# Antibody Fv variants against ribosomal protein eL30

The surface covered by this antibody Fv was a mostly helical face of large ribosomal subunit protein eL30 from Pentapetalae. Tyrosines, leucines and a methionine lay exposed there among charged side chains. All structures and all gains or losses in binding were computed, and none was checked by experiment.

Target sequence: MVAAKKTKKTHESINSRLALVMKSGKFTLGYKTVLESLRSNKGKLIIIANNCPPLRKSEIEYYAMLAKVGVHHYNGNNVDLGTACGKYFRVCCLSIIDAGDSDIIKSIPGDH

Starting Fv: VH: QVQLQQSGPRLVRPSQTLSLTCAISGDSISSTKTIWSWIRQSPSRGLEWLGRTAYHKRRRNDYAVSVKSRITVNPDTSRNQFTLQLNSVTPEDTALYYCARTSFRGGKFKDAFDYWGQGTLVTVSS VL: QSALTQPASVSGSPGQSITISCTGTSSDDGLKFEFSWYQQHPDKAPKVLLYEVNKRPSGVSSRFSGSKSGNTASLTISGLQAEDQADYHCSSLVIFLGWVFGGGTKLTVL

Predicted structure:
């Protein structure tokens, strides 16, 4: 319990931060709109499910690098990520445009 | 010190392929921290970016829409150089051609071309 | 069909400050708004003056400064000198389409 509190439960902590973004922030879900968020320079953090198709993942990573936007590889599949976003559909990737009340951008550094 | 040395023919006939080479010293075409581009300049269109090659987890090539159907940018890792091939040229492709580098650090890159080749004036005429 | 518009020419006297503008004129889809500036003397390749709007590479004089307001970047040259007479180009990254350049501005030092 103490160790879990001090290190924060990674999965639950990320999911809680995502839920707060969904409630109070701005975001987009899905491959095309993630790329659009990078094109328009509005995405601040990209999250990719662990089963995102490799070619799509590769494209997102490259354009995120060009845009200087961090990418986080979520420890779950597109069903898990969809559930974390409060959705009844699979989410292979998402872009956070405005974190709202969430500290997810500060707490979850991007790989790039 | 990074240097980009260009070579290639200066006269190309219409419908043929324009081919130019940019040899790199002081850096590597395989660098994950750099992007390598071709840019041309003409009085009518000014500076025009044509395409790039970069390495990010795999080789990435991107081309300007205006030439995308005719252009290829090829890295050559063994000779530390990269080439421009522009197919089916017309007199409108007459321009001063440059190769150039964009660099970055720590997963970021500068949005600027910090080193340029010396330039190659290519004339397309019969 | 440049997405970036620059004045064709500007002029100034030695010692003065001048400003060159660069404005996005098309739909702003994909334009990154992190402008760069290049100086080009006759028969020479362009040389980078500024990147990321206002950052100078080492070896570039502090007389060159940059700013941005909305879709317009500005290059300011203070203490104008005869050797500043050149063409000046702005550029911005359009992430999926590559780089775009302005039409260029010819600076004349009177």
């Amino acid at each position: 319990m103490v160790a879990a509190k001090k290190t924060k439960k990674t999965h639950e902590s990320i999911n809680s931060r995502l839920a707060l973004v969904m409630k109070s922030g701005k975001f987009t879900l899905g491959y095309k709109t993630v790329l659009e968020s990078l094109r328009s320079n509005k995405g601040k953090l990209i999250i990719i499910a662990n089963n995102c198709p490799p070619l799509r993942k590769s494209e997102i990573e490259y354009y995120a690098m060009l845009a200087k936007v961090g990418v986080h590889h979520y420890n779950g599949n597109n069903v898990d990520l969809g559930t974390a976003c409060g959705k009844y559909f699979r989410v292979c990737c998402l872009s956070i445009i405005d974190a709202g009340d969430s500290d997810i951008i500060k707490s979850i550094p991007g790989d790039h | 010190q990074v240097q980009l040395q260009q070579s290639g023919p200066r006269l190309v006939r219409p419908s043929q392929t324009l081919s130019l080479t940019c040899a790199i010293s002081g850096d590597s075409i395989s660098s994950t921290k750099t992007i390598w581009s071709w840019i041309r300049q003409s009085p009518s269109r000014g500076l025009e970016w044509l395409g790039r090659t970069a390495y990010h987890k795999r080789r990435r090539n991107d081309y300007a829409v205006s030439v995308k159907s005719r252009i290829t940018v090829n890295p050559d890792t063994s000779r530390n150089q990269f080439t421009l091939q522009l197919n089916s040229v017309t007199p409108e492709d007459t321009a001063l051609y440059y190769c150039a580098r964009t660099s970055f650090r720590g997963g970021k890159f500068k949005d600027a071309f910090d080193y340029w080749g010396q330039g190659t004036l290519v004339t397309v005429s019969s | 069909q440049s997405a970036l518009t620059q004045p064709a020419s500007v002029s100034g006297s030695p010692g003065q400050s001048i400003t060159i503008s660069c404005t996005g004129t098309s739909s702003d889809d994909g334009l990154k708004f992190e402008f760069s500036w290049y100086q080009q003397h006759p028969d020479k390749a362009p040389k980078v003056l500024l990147y990321e709007v206002n950052k100078r590479p080492s070896g570039v004089s502090s007389r060159f400064s940059g700013s941005k307001s909305g879709n317009t970047a500005s290059l300011t040259i203070s203490g104008l000198q005869a050797e500043d007479q050149a063409d000046y180009h702005c550029s911005s990254l359009v992430i999926f389409l590559g780089w775009v350049f302005g039409g260029g501005t010819k600076l004349t030092v009177l």

Residues are numbered sequentially along each chain, not by an antibody scheme, and binder residues are labelled heavy or light. Each step was compared with the reference, the best design up to that point, beginning with the starting Fv.

## 1. Light L93V

Light L93V was predicted to leave binding about the same, and the reference stood. In CDR-L3, light Leu93 had only grazed target Leu66, and the shorter valine made no lasting contact. Heavy Arg52 came against that leucine, while light Lys32 lost its hydrogen bond to the leucine's backbone. These shifts may have offset one another.

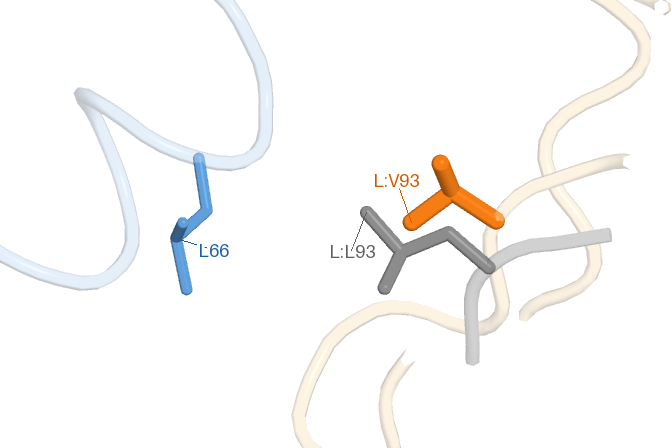
Light L93V is shown near target Leu66, with the old side chain gray, the new one orange and the target residue blue. Throughout, dashed lines are the polar contacts of just the one model drawn; the text counts only contacts that most of the models share.

## 2. Heavy G107R / light L31D

The heavy G107R / light L31D variant was predicted to bind worse and was dropped. Neither heavy Gly107 in CDR-H3 nor light Leu31 in CDR-L1 had touched the target consistently, and the variant could not be placed reliably. The contacts therefore did not explain the loss.

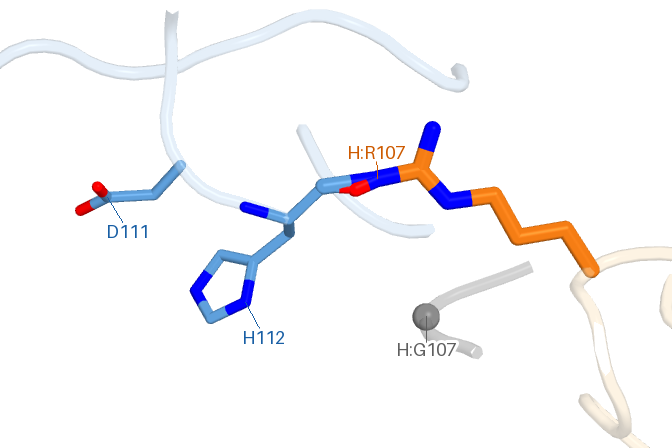
Heavy G107R is shown with target Asp111 and His112, the old binder overlaid on the new pose.

## 3. Light E34L

Light E34L was predicted to weaken binding and was not kept. Light Glu34 in CDR-L1 had formed a salt bridge with target Lys68, and with leucine no dependable pose emerged. A hydrocarbon side chain cannot pair with lysine's positive charge, which probably accounted for the cost.

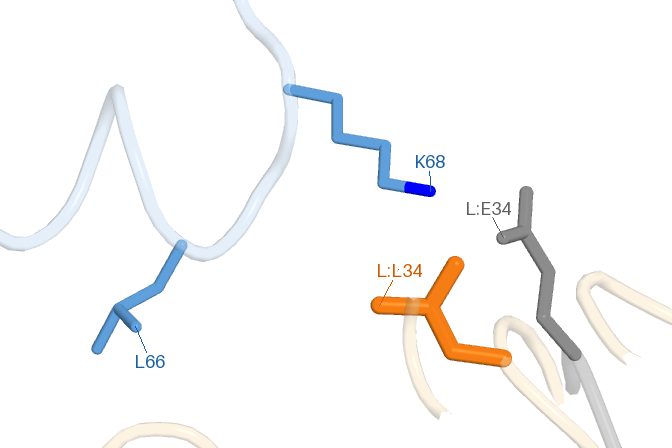
Light E34L is shown beside target Leu66 and Lys68.

## 4. Heavy R60S / light G30E

Together, heavy R60S / light G30E were predicted to impair binding severely, so the reference stayed. Heavy Arg60 in CDR-H2 had hydrogen-bonded to target Ser58 and rested against it and Tyr62. Light Gly30 in CDR-L1 had shared a backbone hydrogen bond with target Arg39.

The variant's placement was uncertain. Serine was probably too short to cover the same surface as arginine, but the effects of the two edits could not be separated.

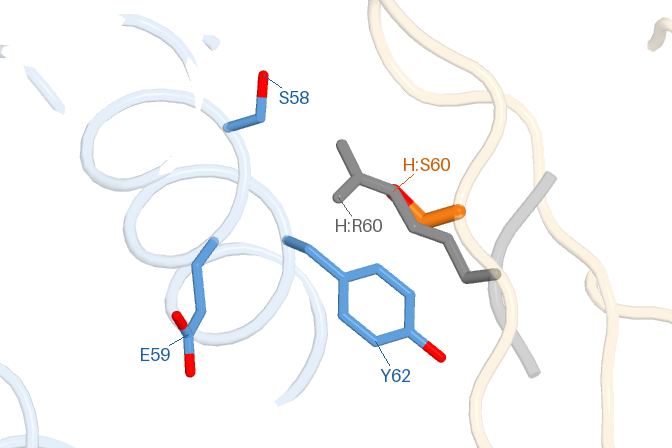
Heavy R60S is shown with target Ser58, Glu59 and Tyr62.

## 5. Heavy K33Y

Heavy K33Y was predicted to improve binding, and the variant became the reference. Heavy Lys33 in CDR-H1 had no regular partner, whereas tyrosine lay against target Met65. Aromatic rings pair well with methionine's polarizable sulfur, a plausible source of the gain. Nearby, heavy Phe104 replaced heavy Phe109 against target Leu66.

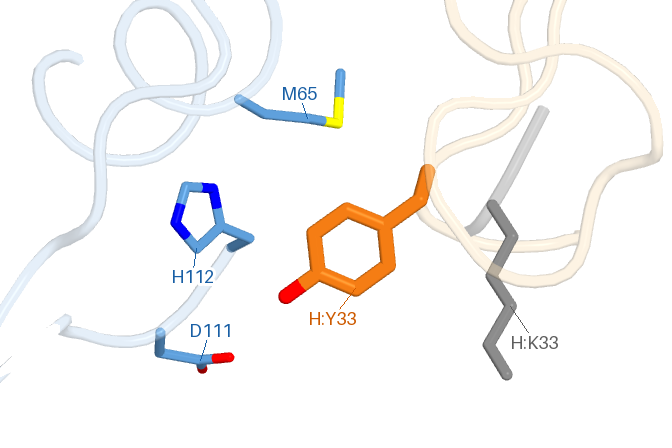
Heavy K33Y is shown with target Met65, Asp111 and His112, the old binder overlaid on the new pose.

## 6. Heavy G106K / light G30Y

With heavy G106K / light G30Y, the Fv was predicted to bind better, and both edits were carried forward. Heavy position 106 in CDR-H3 made no persistent contact before or after. Light Gly30 had only brushed target Arg39 in the reference, and tyrosine found no stable partner in this model. The contacts offered no explanation, and neither edit could be credited alone.

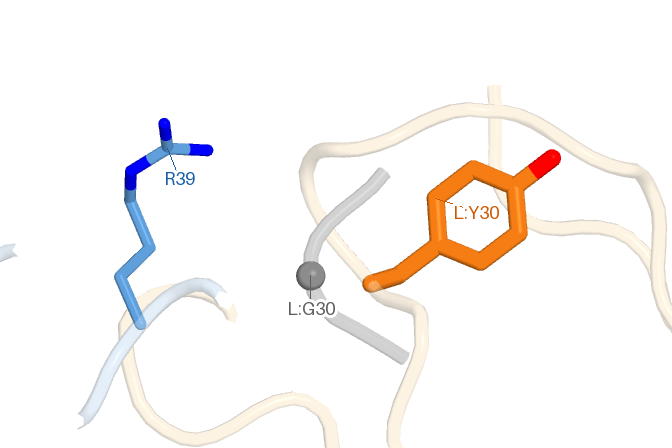
Light G30Y is shown near target Arg39.

## 7. Heavy F104W

Heavy F104W was predicted to impair binding and was set aside. Heavy Phe104 in CDR-H3 had nestled against target Met65, Leu66 and Lys68. Tryptophan kept the methionine and leucine but lost the lysine, and light Ile95 came away from target Leu38, Arg39 and Leu66. The larger ring may have disturbed the fit across both chains.

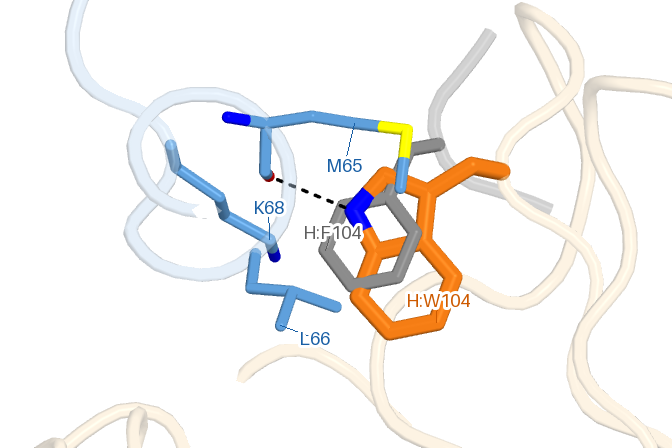
Heavy F104W is shown with target Met65, Leu66 and Lys68.

## 8. Light L31H

Predicted binding was essentially unchanged by light L31H, which was not adopted. Light Leu31 had just reached target Asn41, and histidine made no sustained contact. So marginal a contact apparently contributed little.

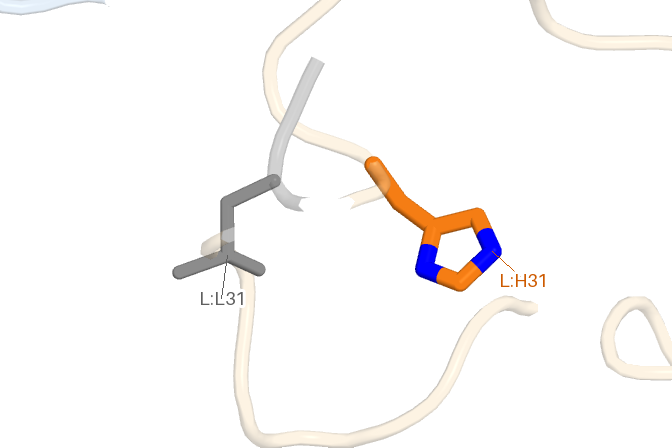
Light L31H is shown with no target residue close enough to draw.

## 9. Heavy F104H

The heavy F104H variant was predicted to bind worse, leaving the reference in place. Where phenylalanine had covered target Met65, Leu66 and Lys68, the smaller, more polar histidine only skimmed Leu66. Taken with step 7, this suggested a site suited to a nonpolar ring of phenylalanine's size.

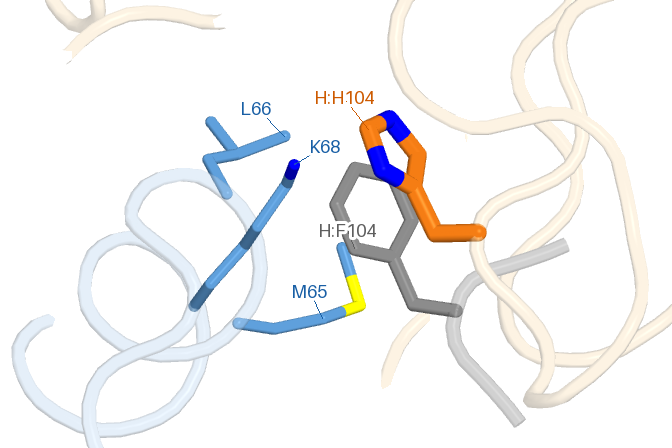
Heavy F104H is shown with target Met65, Leu66 and Lys68.

## 10. Light L31E

Light L31E made no clear difference to predicted binding and was not retained. The faint contact with target Asn41 disappeared, while heavy Ala54 met target Tyr62 and heavy Lys57 met target Ser58. Tolerance of glutamate hinted that negative charge at light position 31 was not by itself the problem in step 2, although aspartate was never tried alone.

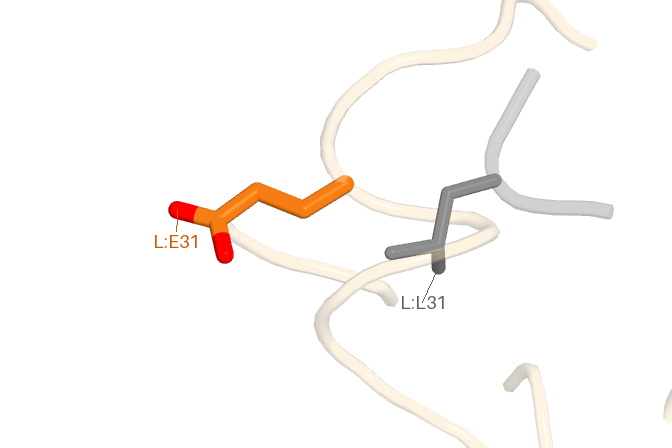
Light L31E is shown with the old binder overlaid on the new pose and no target residue near enough to draw.

## 11. Heavy D111W / light F96V

The pair heavy D111W / light F96V was predicted to weaken binding and was discarded. Heavy Asp111 in CDR-H3 had formed a salt bridge with target Lys68, and light Phe96 in CDR-L3 had sat against target Leu35, Arg39 and Tyr63.

The Fv adopted a different pose, with the tryptophan on target Glu61 and Met65 and the valine on target Pro109 and His112. Losing the charge pair, the aromatic packing or both could have unsettled the earlier arrangement.

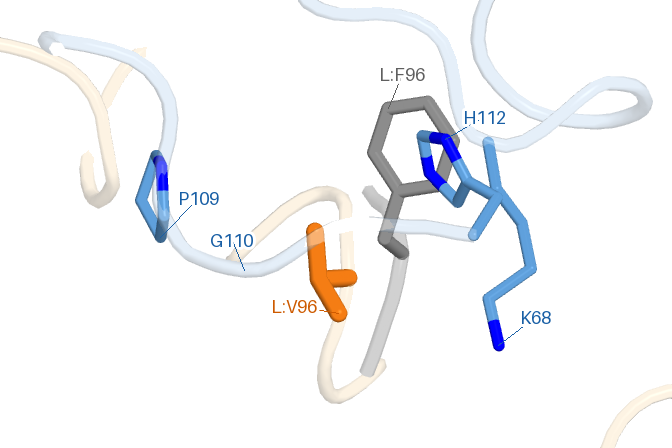
Light F96V is shown with target Lys68, Pro109, Gly110 and His112, the old binder overlaid on the new pose.

## 12. Heavy Y33I

With heavy Y33I, the Fv was predicted to bind far worse, so tyrosine stayed. Isoleucine did not maintain the contact with target Met65, and heavy Phe104 lost touch with target Lys68. Hydrophobicity alone seemed insufficient. Since neither lysine nor isoleucine engaged the methionine, the flat face of the ring probably mattered.

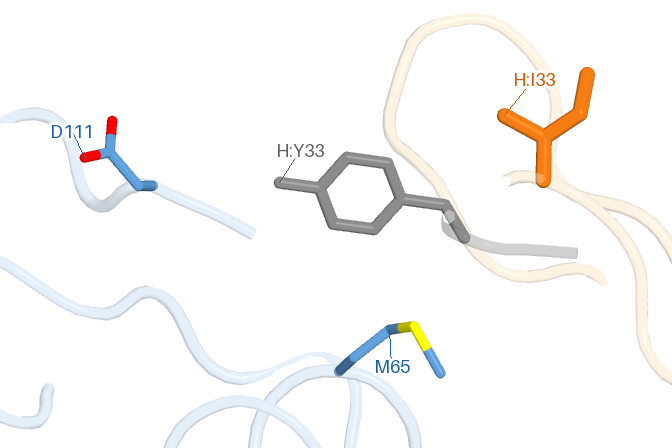
Heavy Y33I is shown with target Met65 and Asp111.

## 13. Heavy Y33K/D111G

Heavy Y33K/D111G was predicted to weaken binding greatly and was rejected. It removed both the ring on target Met65 and an acidic partner of target Lys68, and no trustworthy pose resulted. Step 5 had already favored tyrosine over lysine. The lost salt bridge may have added to the cost, but its share was not isolated.

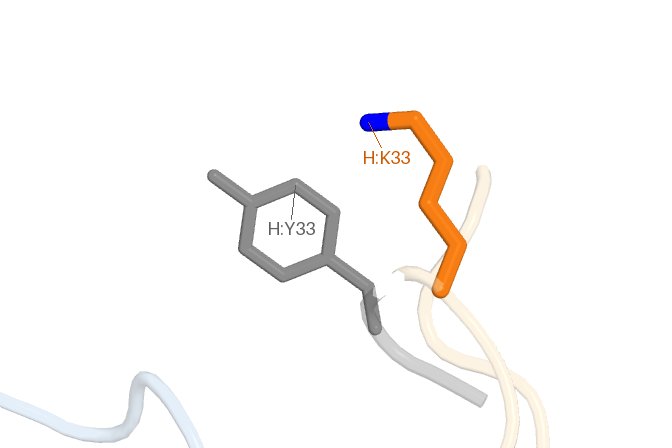
Heavy Y33K is shown with the old binder overlaid on the new pose and no target residue within drawing range.

## 14. Heavy H56F / light I95N

Heavy H56F / light I95N was predicted to impair binding, and neither edit was kept. At heavy position 56 in CDR-H2, phenylalanine touched target Glu61, Tyr62 and Met65, as histidine had. Light Ile95 in CDR-L3 had spanned target Leu38, Arg39, Leu66 and Ala67, but asparagine retained only Arg39. The salt bridge from light Glu34 to target Lys68 also vanished. A polar amide on a largely nonpolar patch was the likelier cause, though neither edit was tried alone.

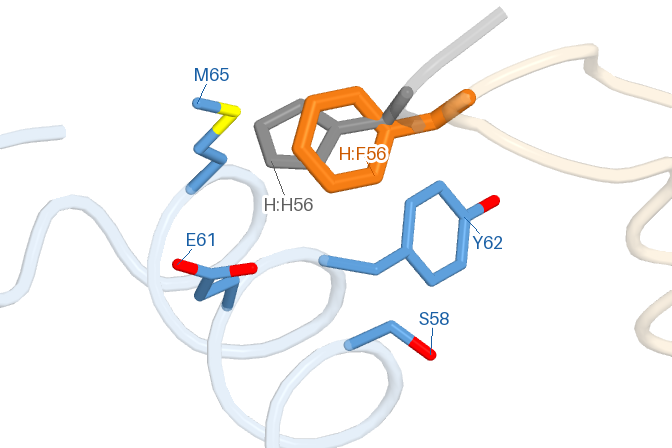
Heavy H56F is shown with target Ser58, Glu61, Tyr62 and Met65.

## 15. Heavy R60F

Heavy R60F was predicted to strengthen binding greatly and gave the new reference. Arginine had hydrogen-bonded to the backbone of target Ser58, paired with Glu59 and leaned on Tyr62. Phenylalanine lay across the same residues without the polar bonds. Heavy Arg58 gave up its salt bridge to target Glu59 for packing and a backbone hydrogen bond at target Leu55, and heavy Ile35 reached target Leu66.

A rigid ring may have covered this stretch of helix at a lower cost in desolvation and flexibility. A need for coverage would also fit the loss with serine in step 4.

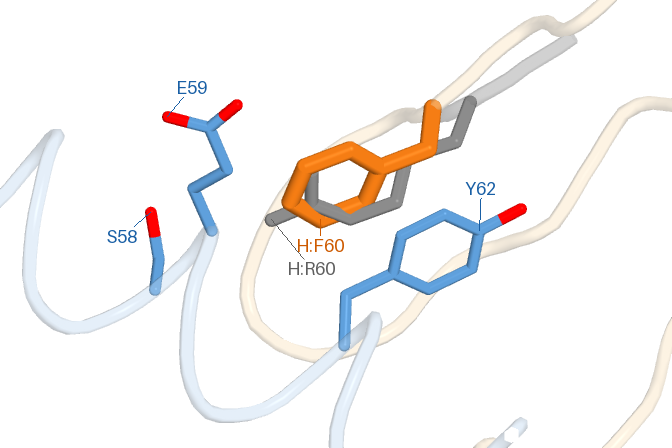
Heavy R60F is shown with target Ser58, Glu59 and Tyr62.

## The resulting design

The best design carried heavy K33Y/R60F/G106K and light G30Y, and it was predicted to bind far better than the start.

Final Fv: VH: QVQLQQSGPRLVRPSQTLSLTCAISGDSISSTYTIWSWIRQSPSRGLEWLGRTAYHKRRFNDYAVSVKSRITVNPDTSRNQFTLQLNSVTPEDTALYYCARTSFRKGKFKDAFDYWGQGTLVTVSS VL: QSALTQPASVSGSPGQSITISCTGTSSDDYLKFEFSWYQQHPDKAPKVLLYEVNKRPSGVSSRFSGSKSGNTASLTISGLQAEDQADYHCSSLVIFLGWVFGGGTKLTVL

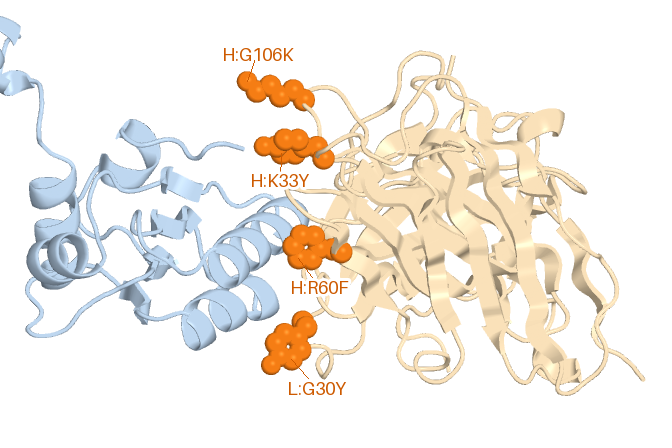
The final complex is shown with the target pale blue, the binder pale orange and side chains that differ from the start as orange spheres.

## What this target wants from a binder

The predictions favored aromatic rings along the target helix from Ser58 to Leu66: heavy Phe60 over Ser58, Glu59 and Tyr62, heavy Tyr33 on Met65, and heavy Phe104 on Met65 and Leu66. Single edits supported each of these.

They also favored acidic side chains around target Lys68, supplied by light Glu34, light Glu52 and heavy Asp111, of which only light Glu34 was tested alone. Bulky nonpolar light Ile95 and Phe96 covered the patch around target Leu35, Leu38, Arg39 and Tyr63, with support only from paired edits. Light Tyr30 touched target Arg39 in the final model, but its benefit was never separated from that of heavy Lys106.

Light position 31 tolerated histidine or glutamate, and light position 93 tolerated valine. The predictions argued against losing the ring at heavy position 33, placing a larger or more polar ring at heavy position 104, removing negative charge beside target Lys68, or making light positions 95 and 96 polar or small.